The target is SlyX protein from Rhodobacterales.

Target sequence: MPKYNETFELSVEDVDLIETALRQTKSELAGQMVEQDEVDEEVDQSVRQIHDLLGRLHNQKVFYRPHQQPYIGG

Starting antibody Fv, numbered sequentially along each chain: VH: EVKLVESGGGLVQPGGSLRLSCATSGFTFKSSAMAWVRQPPGKALEWLAFIRHKSRGYTTDYSASVKGRFTISRDNSQSILYLQMNTLRAEDSATYYCARVFEVAMMFRYWGQGTLVTVSA VL: QVLMTQTPLSLPVSLGDQASISCRSSQSLVDDAGDTYLEWYLQKPGQSPKLLIYKVSNRLSGVPDRFSGSGSGTDFTLKISRVEAEDLGVYYCFQGTHLPYTFGGGTKLEIK

The predicted pose of the binder on its target:
Amino acid sequence: MPKYNETFELSVEDVDLIETALRQTKSELAGQMVEQDEVDEEVDQSVRQIHDLLGRLHNQKVFYRPHQQPYIGG
Amino acid sequence: EVKLVESGGGLVQPGGSLRLSCATSGFTFKSSAMAWVRQPPGKALEWLAFIRHKSRGYTTDYSASVKGRFTISRDNSQSILYLQMNTLRAEDSATYYCARVFEVAMMFRYWGQGTLVTVSA
Amino acid sequence: QVLMTQTPLSLPVSLGDQASISCRSSQSLVDDAGDTYLEWYLQKPGQSPKLLIYKVSNRLSGVPDRFSGSGSGTDFTLKISRVEAEDLGVYYCFQGTHLPYTFGGGTKLEIK
């Protein structure tokens, strides 16, 4: 059953790229709310989700093993 | 035109209680995080309490200096922020400000004019 | 609790001078997501504080470009390239990275 594979294999370089994209997106969304002087709850929730994922990716990287395995934050 | 107006300050004896109010207008109150910050006369600013908005479950955090004695709360139907202050001490004498917080940058974007609390025997 | 140390406590200047205010934290202000919630506020005499700079170096809309913030980790600086009379008052740094949130002790910018 191919649907049971719930993990991904990512290199540290892949995670670095993902983090870069996430930081850029978060910065853009947060900047929009500050510039518009308004809190959009859906945008705010997305920024929080990105922030939490960035934290999990960072914390997972401090336990990096020498072979390529999926990183799990937290 | 965001407005924040604090009220409820005054003179109180040590051990007494006061409730401060912050009436707000000009923004969607229930979607905004809010804070209380105080400043003793001639001294630095001190953050006291923080209450989150609807999507964060209105959770709260306090500074160590007031935890257990002060309670931040909000009335979202009237757009009013409160600070219940119990067991007041002389060192609680200060101007108390409410602030609208943009949590995405942890910034106090708008401040009220402040209300003075004097704790004196 | 994060201690925020500002220097100098008082900074006398002539109008048109450059001014530089330092803020140092007792621990890194970079969170797990890579954000640094370091802010600068100005409180003019008899007024409420006003935000100038957020996340180290971002000027709030309407803040003159003579204000600039910089720094990283534990060391941060606010610079004013040409001080004007409207810039006088007390400057506070603030960290919003670690609970409990803390302000610096303030730096008074005044005419010498």

Every structure and binding outcome described here comes from computation, and none from experiment.

## Step 1: VH Ser31

The VH Ser31 to Asn variant is predicted to keep its affinity. Serine in this CDR-H1 position hydrogen-bonds to target Glu41. Asparagine gives up that bond but rests against target Val39 and Glu41, while VH Arg100 gains a salt bridge to target Glu38. The trade appears even, and the starting design remains the incumbent.

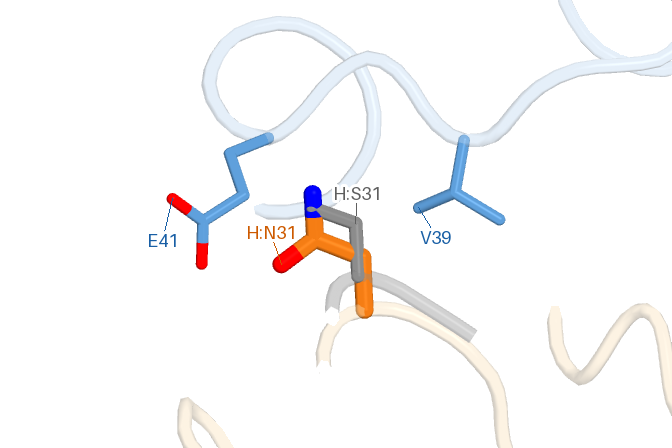
VH Ser31 to Asn beside target Val39 and Glu41, with the old side chain gray, the new one orange and target residues blue. Here and below, any dashes link polar atoms that lie close in one sampled model; the text follows the consensus of the predictions, so the two can differ.

## Step 2: VL Asp32

Binding is modelled for VL Asp32 to Thr, which neither helps nor hurts. The CDR-L1 aspartate only grazes the target around His58, whereas threonine settles against that histidine. Elsewhere, VH Val104 loses contact with target Val47, perhaps cancelling any benefit. The edit is not kept.

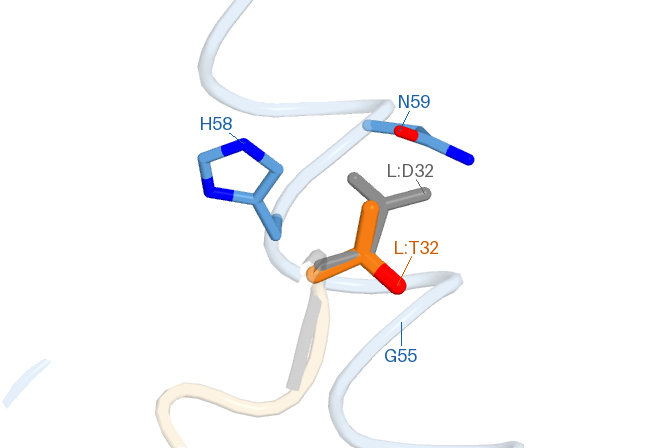
VL Asp32 to Thr near target Gly55, His58 and Asn59.

## Step 3: VH His53

Introduced into the binder, VH His53 to Gln improves predicted affinity. Both side chains hydrogen-bond from CDR-H2 to target Asp44. With glutamine, VH Ser55 also bonds to that aspartate, and VH Arg100 forms a salt bridge with target Asp37. The flexible amide may let nearby residues seat better. This variant becomes the incumbent.

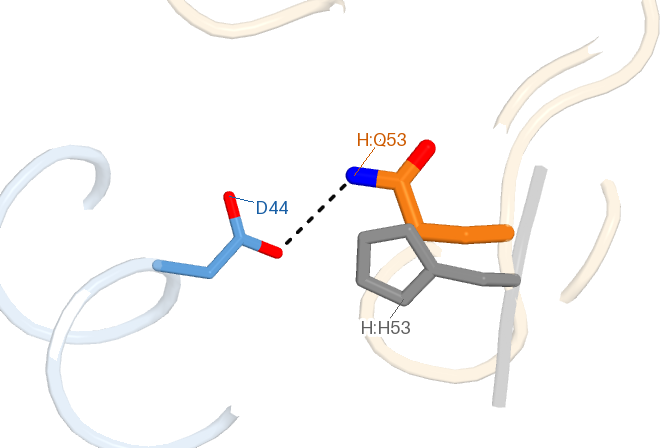
VH His53 to Gln beside target Asp44.

## Step 4: VH Arg56

VH Arg56 to Lys is expected to make the binder inferior to the incumbent. Either residue lies against target Arg48 despite the shared positive charge, so the contacts do not explain the loss. Arginine stays.

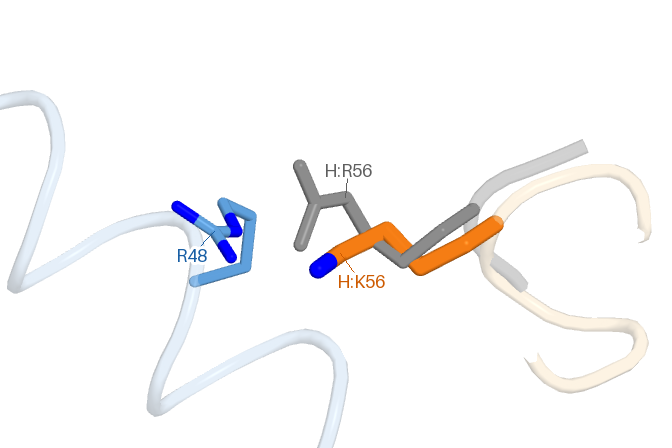
VH Arg56 to Lys beside target Arg48.

## Step 5: VH Arg109, VH Tyr110 and VL Ala33

The variant combining VH Arg109 to Lys, VH Tyr110 to Phe and VL Ala33 to Tyr loses predicted affinity. In CDR-H3, lysine trades the salt bridge with target Asp37 for a hydrogen bond to the target Val34 backbone, and phenylalanine lacks the hydroxyl that bonds to the same aspartate. VL Tyr33 keeps alanine's contacts with target His51 and Leu54, adding Gly55 and a bond from its own backbone to target Arg23.

The binder shifts, and VH Gln53, Arg56 and Arg100 also lose contacts. Releasing target Asp37 is a plausible cause, though no edit is isolated. All three are dropped.

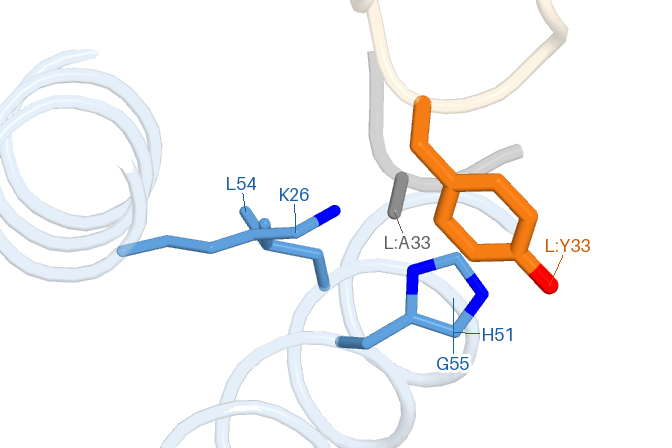
VL Ala33 to Tyr among target Lys26, His51, Leu54 and Gly55.

## Step 6: VL Gly34

Evaluated in the model, VL Gly34 to Tyr neither helps nor hurts binding. Glycine just brushes target Arg23, while tyrosine lies across target Glu19 and Arg23 and hydrogen-bonds to His58. Losing glycine's backbone freedom may offset these additions. The incumbent stands.

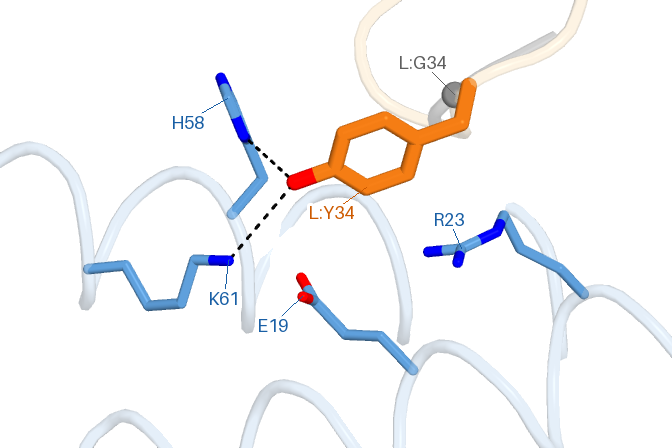
VL Gly34 to Tyr with target Glu19, Arg23, His58 and Lys61.

## Step 7: VH Ser31

Placed in the incumbent, VH Ser31 to Phe compromises computed affinity. Serine now rests on target Val39, and the ring adds Glu41. VH Phe102 and Met106 gain contacts, but VH Gln53 loses its bond to target Asp44 and VH Met107 leaves target Val34. Asparagine touches the same pair as the ring without penalty, so bulk may be the problem. Serine stays.

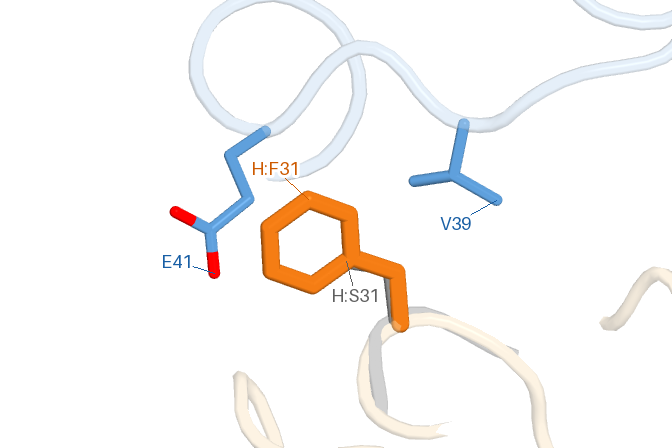
VH Ser31 to Phe beside target Val39 and Glu41.

## Step 8: VL Gly34, Asp35 and Tyr54

Together, VL Gly34 to Arg, Asp35 to Asn and Tyr54 to Thr are predicted to make the binder inferior to the incumbent. Arginine finds no lasting partner, asparagine forfeits the salt bridge to target Lys26, and threonine still meets target Val34. The binder docks differently, and the loss cannot be assigned to one edit. None is kept.

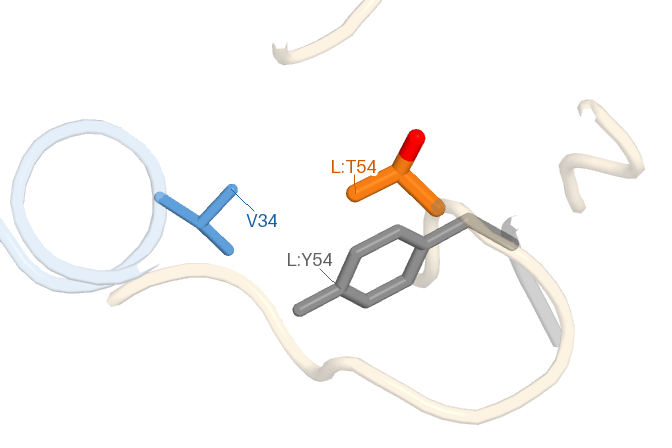
VL Tyr54 to Thr beside target Val34.

## Step 9: VL Ala33

The VL Ala33 to Gln variant keeps its modelled affinity. Glutamine preserves the packing against target His51 and Leu54 and adds hydrogen bonds to target Lys26 and His51, while VH Arg100 loses its bridge to target Asp37. The new bonds may only repay the cost of removing water from the amide. Alanine stays.

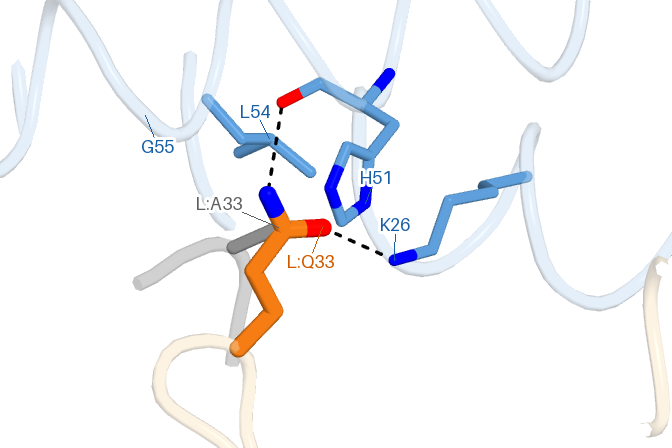
VL Ala33 to Gln among target Lys26, His51, Leu54 and Gly55.

## Step 10: VL Tyr54

Binding is computed for VL Tyr54 to Asp, which hurts it severely. This framework tyrosine covers target Val34. With aspartate, the binder cannot be placed reliably, so the new contacts are unknown. A charge facing a hydrophobic side chain is a likely liability, and the edit is discarded.

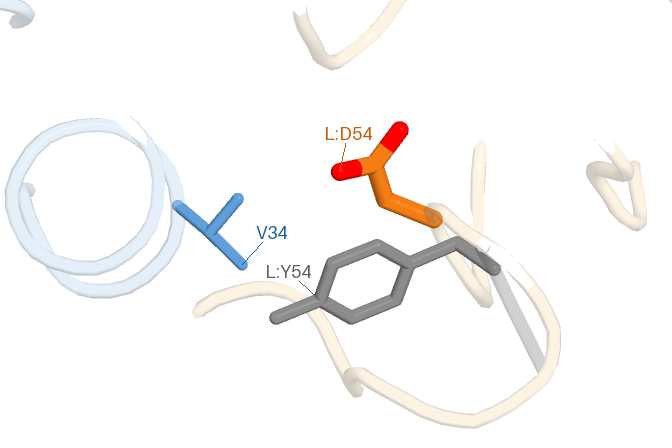
VL Tyr54 to Asp beside target Val34.

## Step 11: VH Val104

Introduced into CDR-H3, VH Val104 to Arg lowers predicted affinity. Valine fits a nonpolar patch of target Ala30, Met33 and Val47. Arginine stretches instead along target Val47, Arg48 and His51. VH Phe102 and Met107 both leave target Val34, and CDR-H1 and CDR-H2 contacts rearrange. The patch seems to prefer a compact hydrophobic residue, and valine stays.

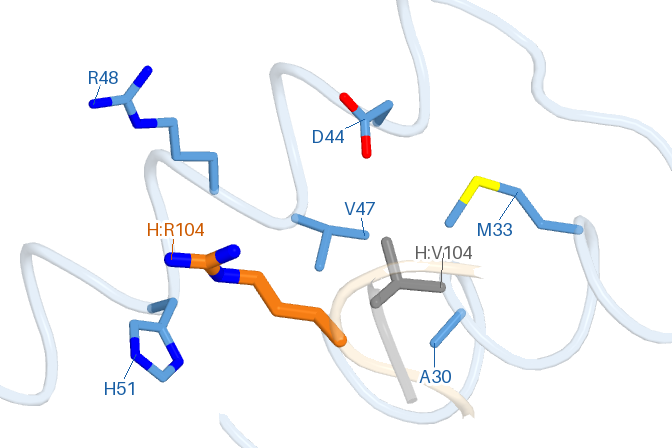
VH Val104 to Arg among target Ala30, Met33, Asp44, Val47, Arg48 and His51.

## Step 12: VH Ser55

VH Ser55 to Met is expected to make the binder superior to the incumbent. Serine's hydrogen bond to target Asp44 gives way to packing along target Asp44 and Gln45, and VH Arg100 loses its bridge to target Asp37. Covering more of the helix apparently outweighs both polar losses. This variant is the new incumbent.

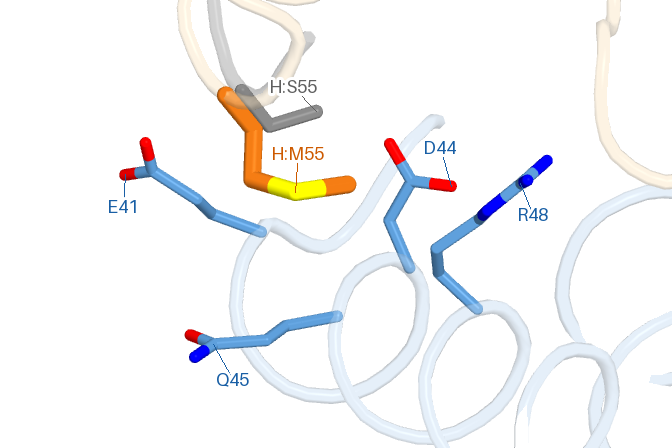
VH Ser55 to Met with target Glu41, Asp44, Gln45 and Arg48.

## Step 13: VL Asp35

The VL Asp35 to Phe variant is predicted to lose affinity. The ring lies against target Arg23 and Lys26 but cannot form aspartate's salt bridge to that lysine, and VH Met55 slips off target Asp44. Charge pairing seems more valuable here than added surface. Aspartate stays.

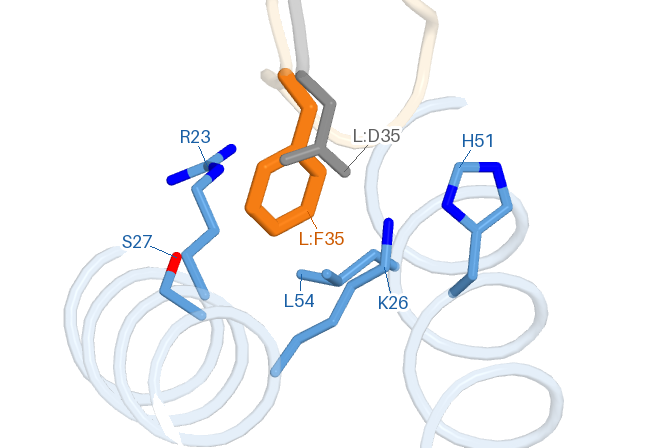
VL Asp35 to Phe with target Arg23, Lys26, Ser27, His51 and Leu54.

## Step 14: VH Lys54, VL Asp32 and VL Ala33

Binding is modelled for VH Lys54 to Arg, VL Asp32 to Glu and VL Ala33 to Val, which together help. Where lysine has no stable partner, arginine forms a salt bridge with target Glu41. Glutamate loosens the contact that aspartate now makes with target His58. Valine stays against target His51 and Leu54, and its backbone bonds to target Arg23.

VH Arg56 also gains a salt bridge and a hydrogen bond with target Asp44, VH Met55 moves from that aspartate to target Glu41, and VL Tyr37 loses a bond to target Lys26. Better pairing with the target's acidic residues may explain the gain, but no single edit can be credited. All three enter the incumbent.

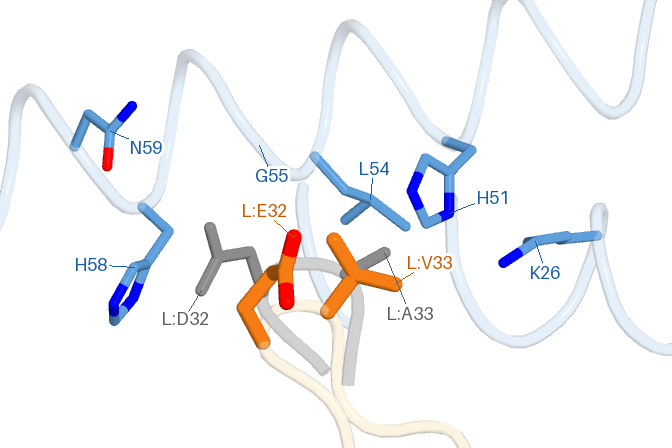
VL Ala33 to Val and VL Asp32 to Glu with target Lys26, His51, Leu54, Gly55, His58 and Asn59.

## Step 15: VH Phe102

Introduced into the binder, VH Phe102 to Asn compromises computed affinity. The ring spans target Met33, Val34, Asp37 and Glu38. Asparagine packs only against the valine and bonds to the methionine's backbone. VH Val2, Arg100 and Arg109 gain contacts, but these apparently cannot replace the aromatic surface. The edit is dropped.

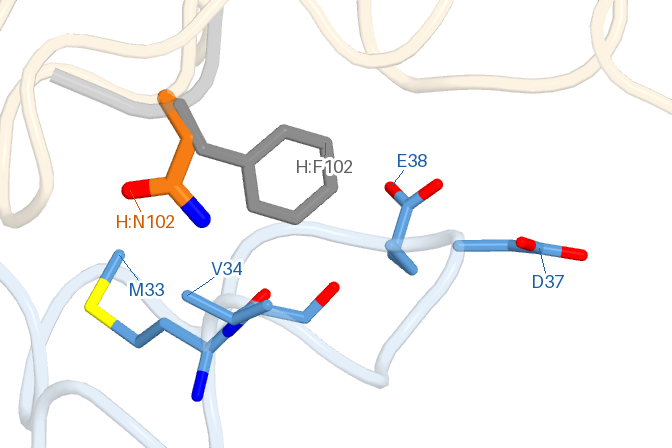
VH Phe102 to Asn among target Met33, Val34, Asp37 and Glu38.

## Step 16: VH Lys30

VH Lys30 to Arg is predicted to leave the binder on par with the incumbent. Both side chains only skim target Glu41, which may explain the indifference, although VH Thr28 loses a hydrogen bond to target Glu38. Lysine stays.

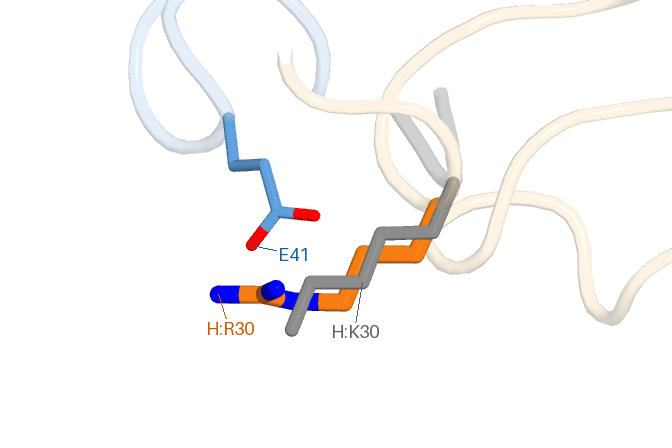
VH Lys30 to Arg near target Glu41.

## Step 17: VH Phe102

The VH Phe102 to Tyr variant keeps its predicted affinity. Tyrosine still covers target Met33 and Val34, exchanging the packing against target Asp37 and Glu38 for a bond to the Gln36 backbone. Several surrounding shifts match those seen with asparagine, which suggests that the ring makes the difference. The incumbent is unchanged.

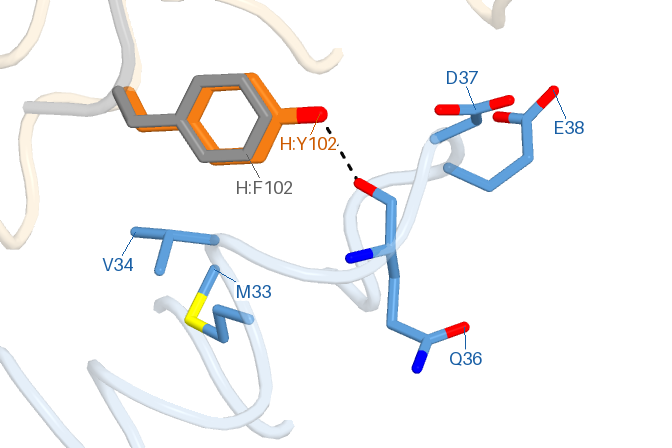
VH Phe102 to Tyr among target Met33, Val34, Gln36, Asp37 and Glu38.

## The resulting design

The best design is the incumbent from step 14, carrying VH His53 to Gln, Lys54 to Arg and Ser55 to Met, with VL Asp32 to Glu and Ala33 to Val. It is predicted to bind far better than the starting design, with moderate confidence in the modelled interface.

Final sequence: VH: EVKLVESGGGLVQPGGSLRLSCATSGFTFKSSAMAWVRQPPGKALEWLAFIRQRMRGYTTDYSASVKGRFTISRDNSQSILYLQMNTLRAEDSATYYCARVFEVAMMFRYWGQGTLVTVSA VL: QVLMTQTPLSLPVSLGDQASISCRSSQSLVDEVGDTYLEWYLQKPGQSPKLLIYKVSNRLSGVPDRFSGSGSGTDFTLKISRVEAEDLGVYYCFQGTHLPYTFGGGTKLEIK

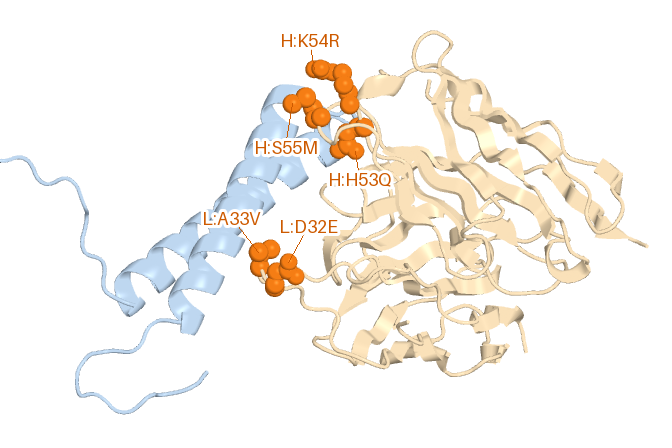
The final complex, with the target pale blue, the binder pale orange and side chains that differ from the start as orange spheres.

## What the target wants

The predictions favor hydrophobic cover for target Ala30, Met33, Val34 and Val47: an aromatic ring at VH 102, a compact nonpolar residue at VH 104, and VH Met107 and VL Tyr54 alongside. Around this patch they favor complementary partners, with VL Asp35 at target Lys26 and probably VH Arg109 and Tyr110 at target Asp37.

Every predicted gain includes an edit in CDR-H2, which faces target Glu41 through Arg48. The favored residues are glutamine at VH 53, methionine at VH 55 and arginine at VH 56, plus arginine at VH 54 on the evidence of a combined edit. VH 30 and VL 32 to 34 tolerate the single edits tried, but extra contacts there bring no clear gain.

The predictions argue against charge at VL 54 or VH 104, a bulky ring at VH 31, a small polar residue at VH 102, and removing the acid at VL 35.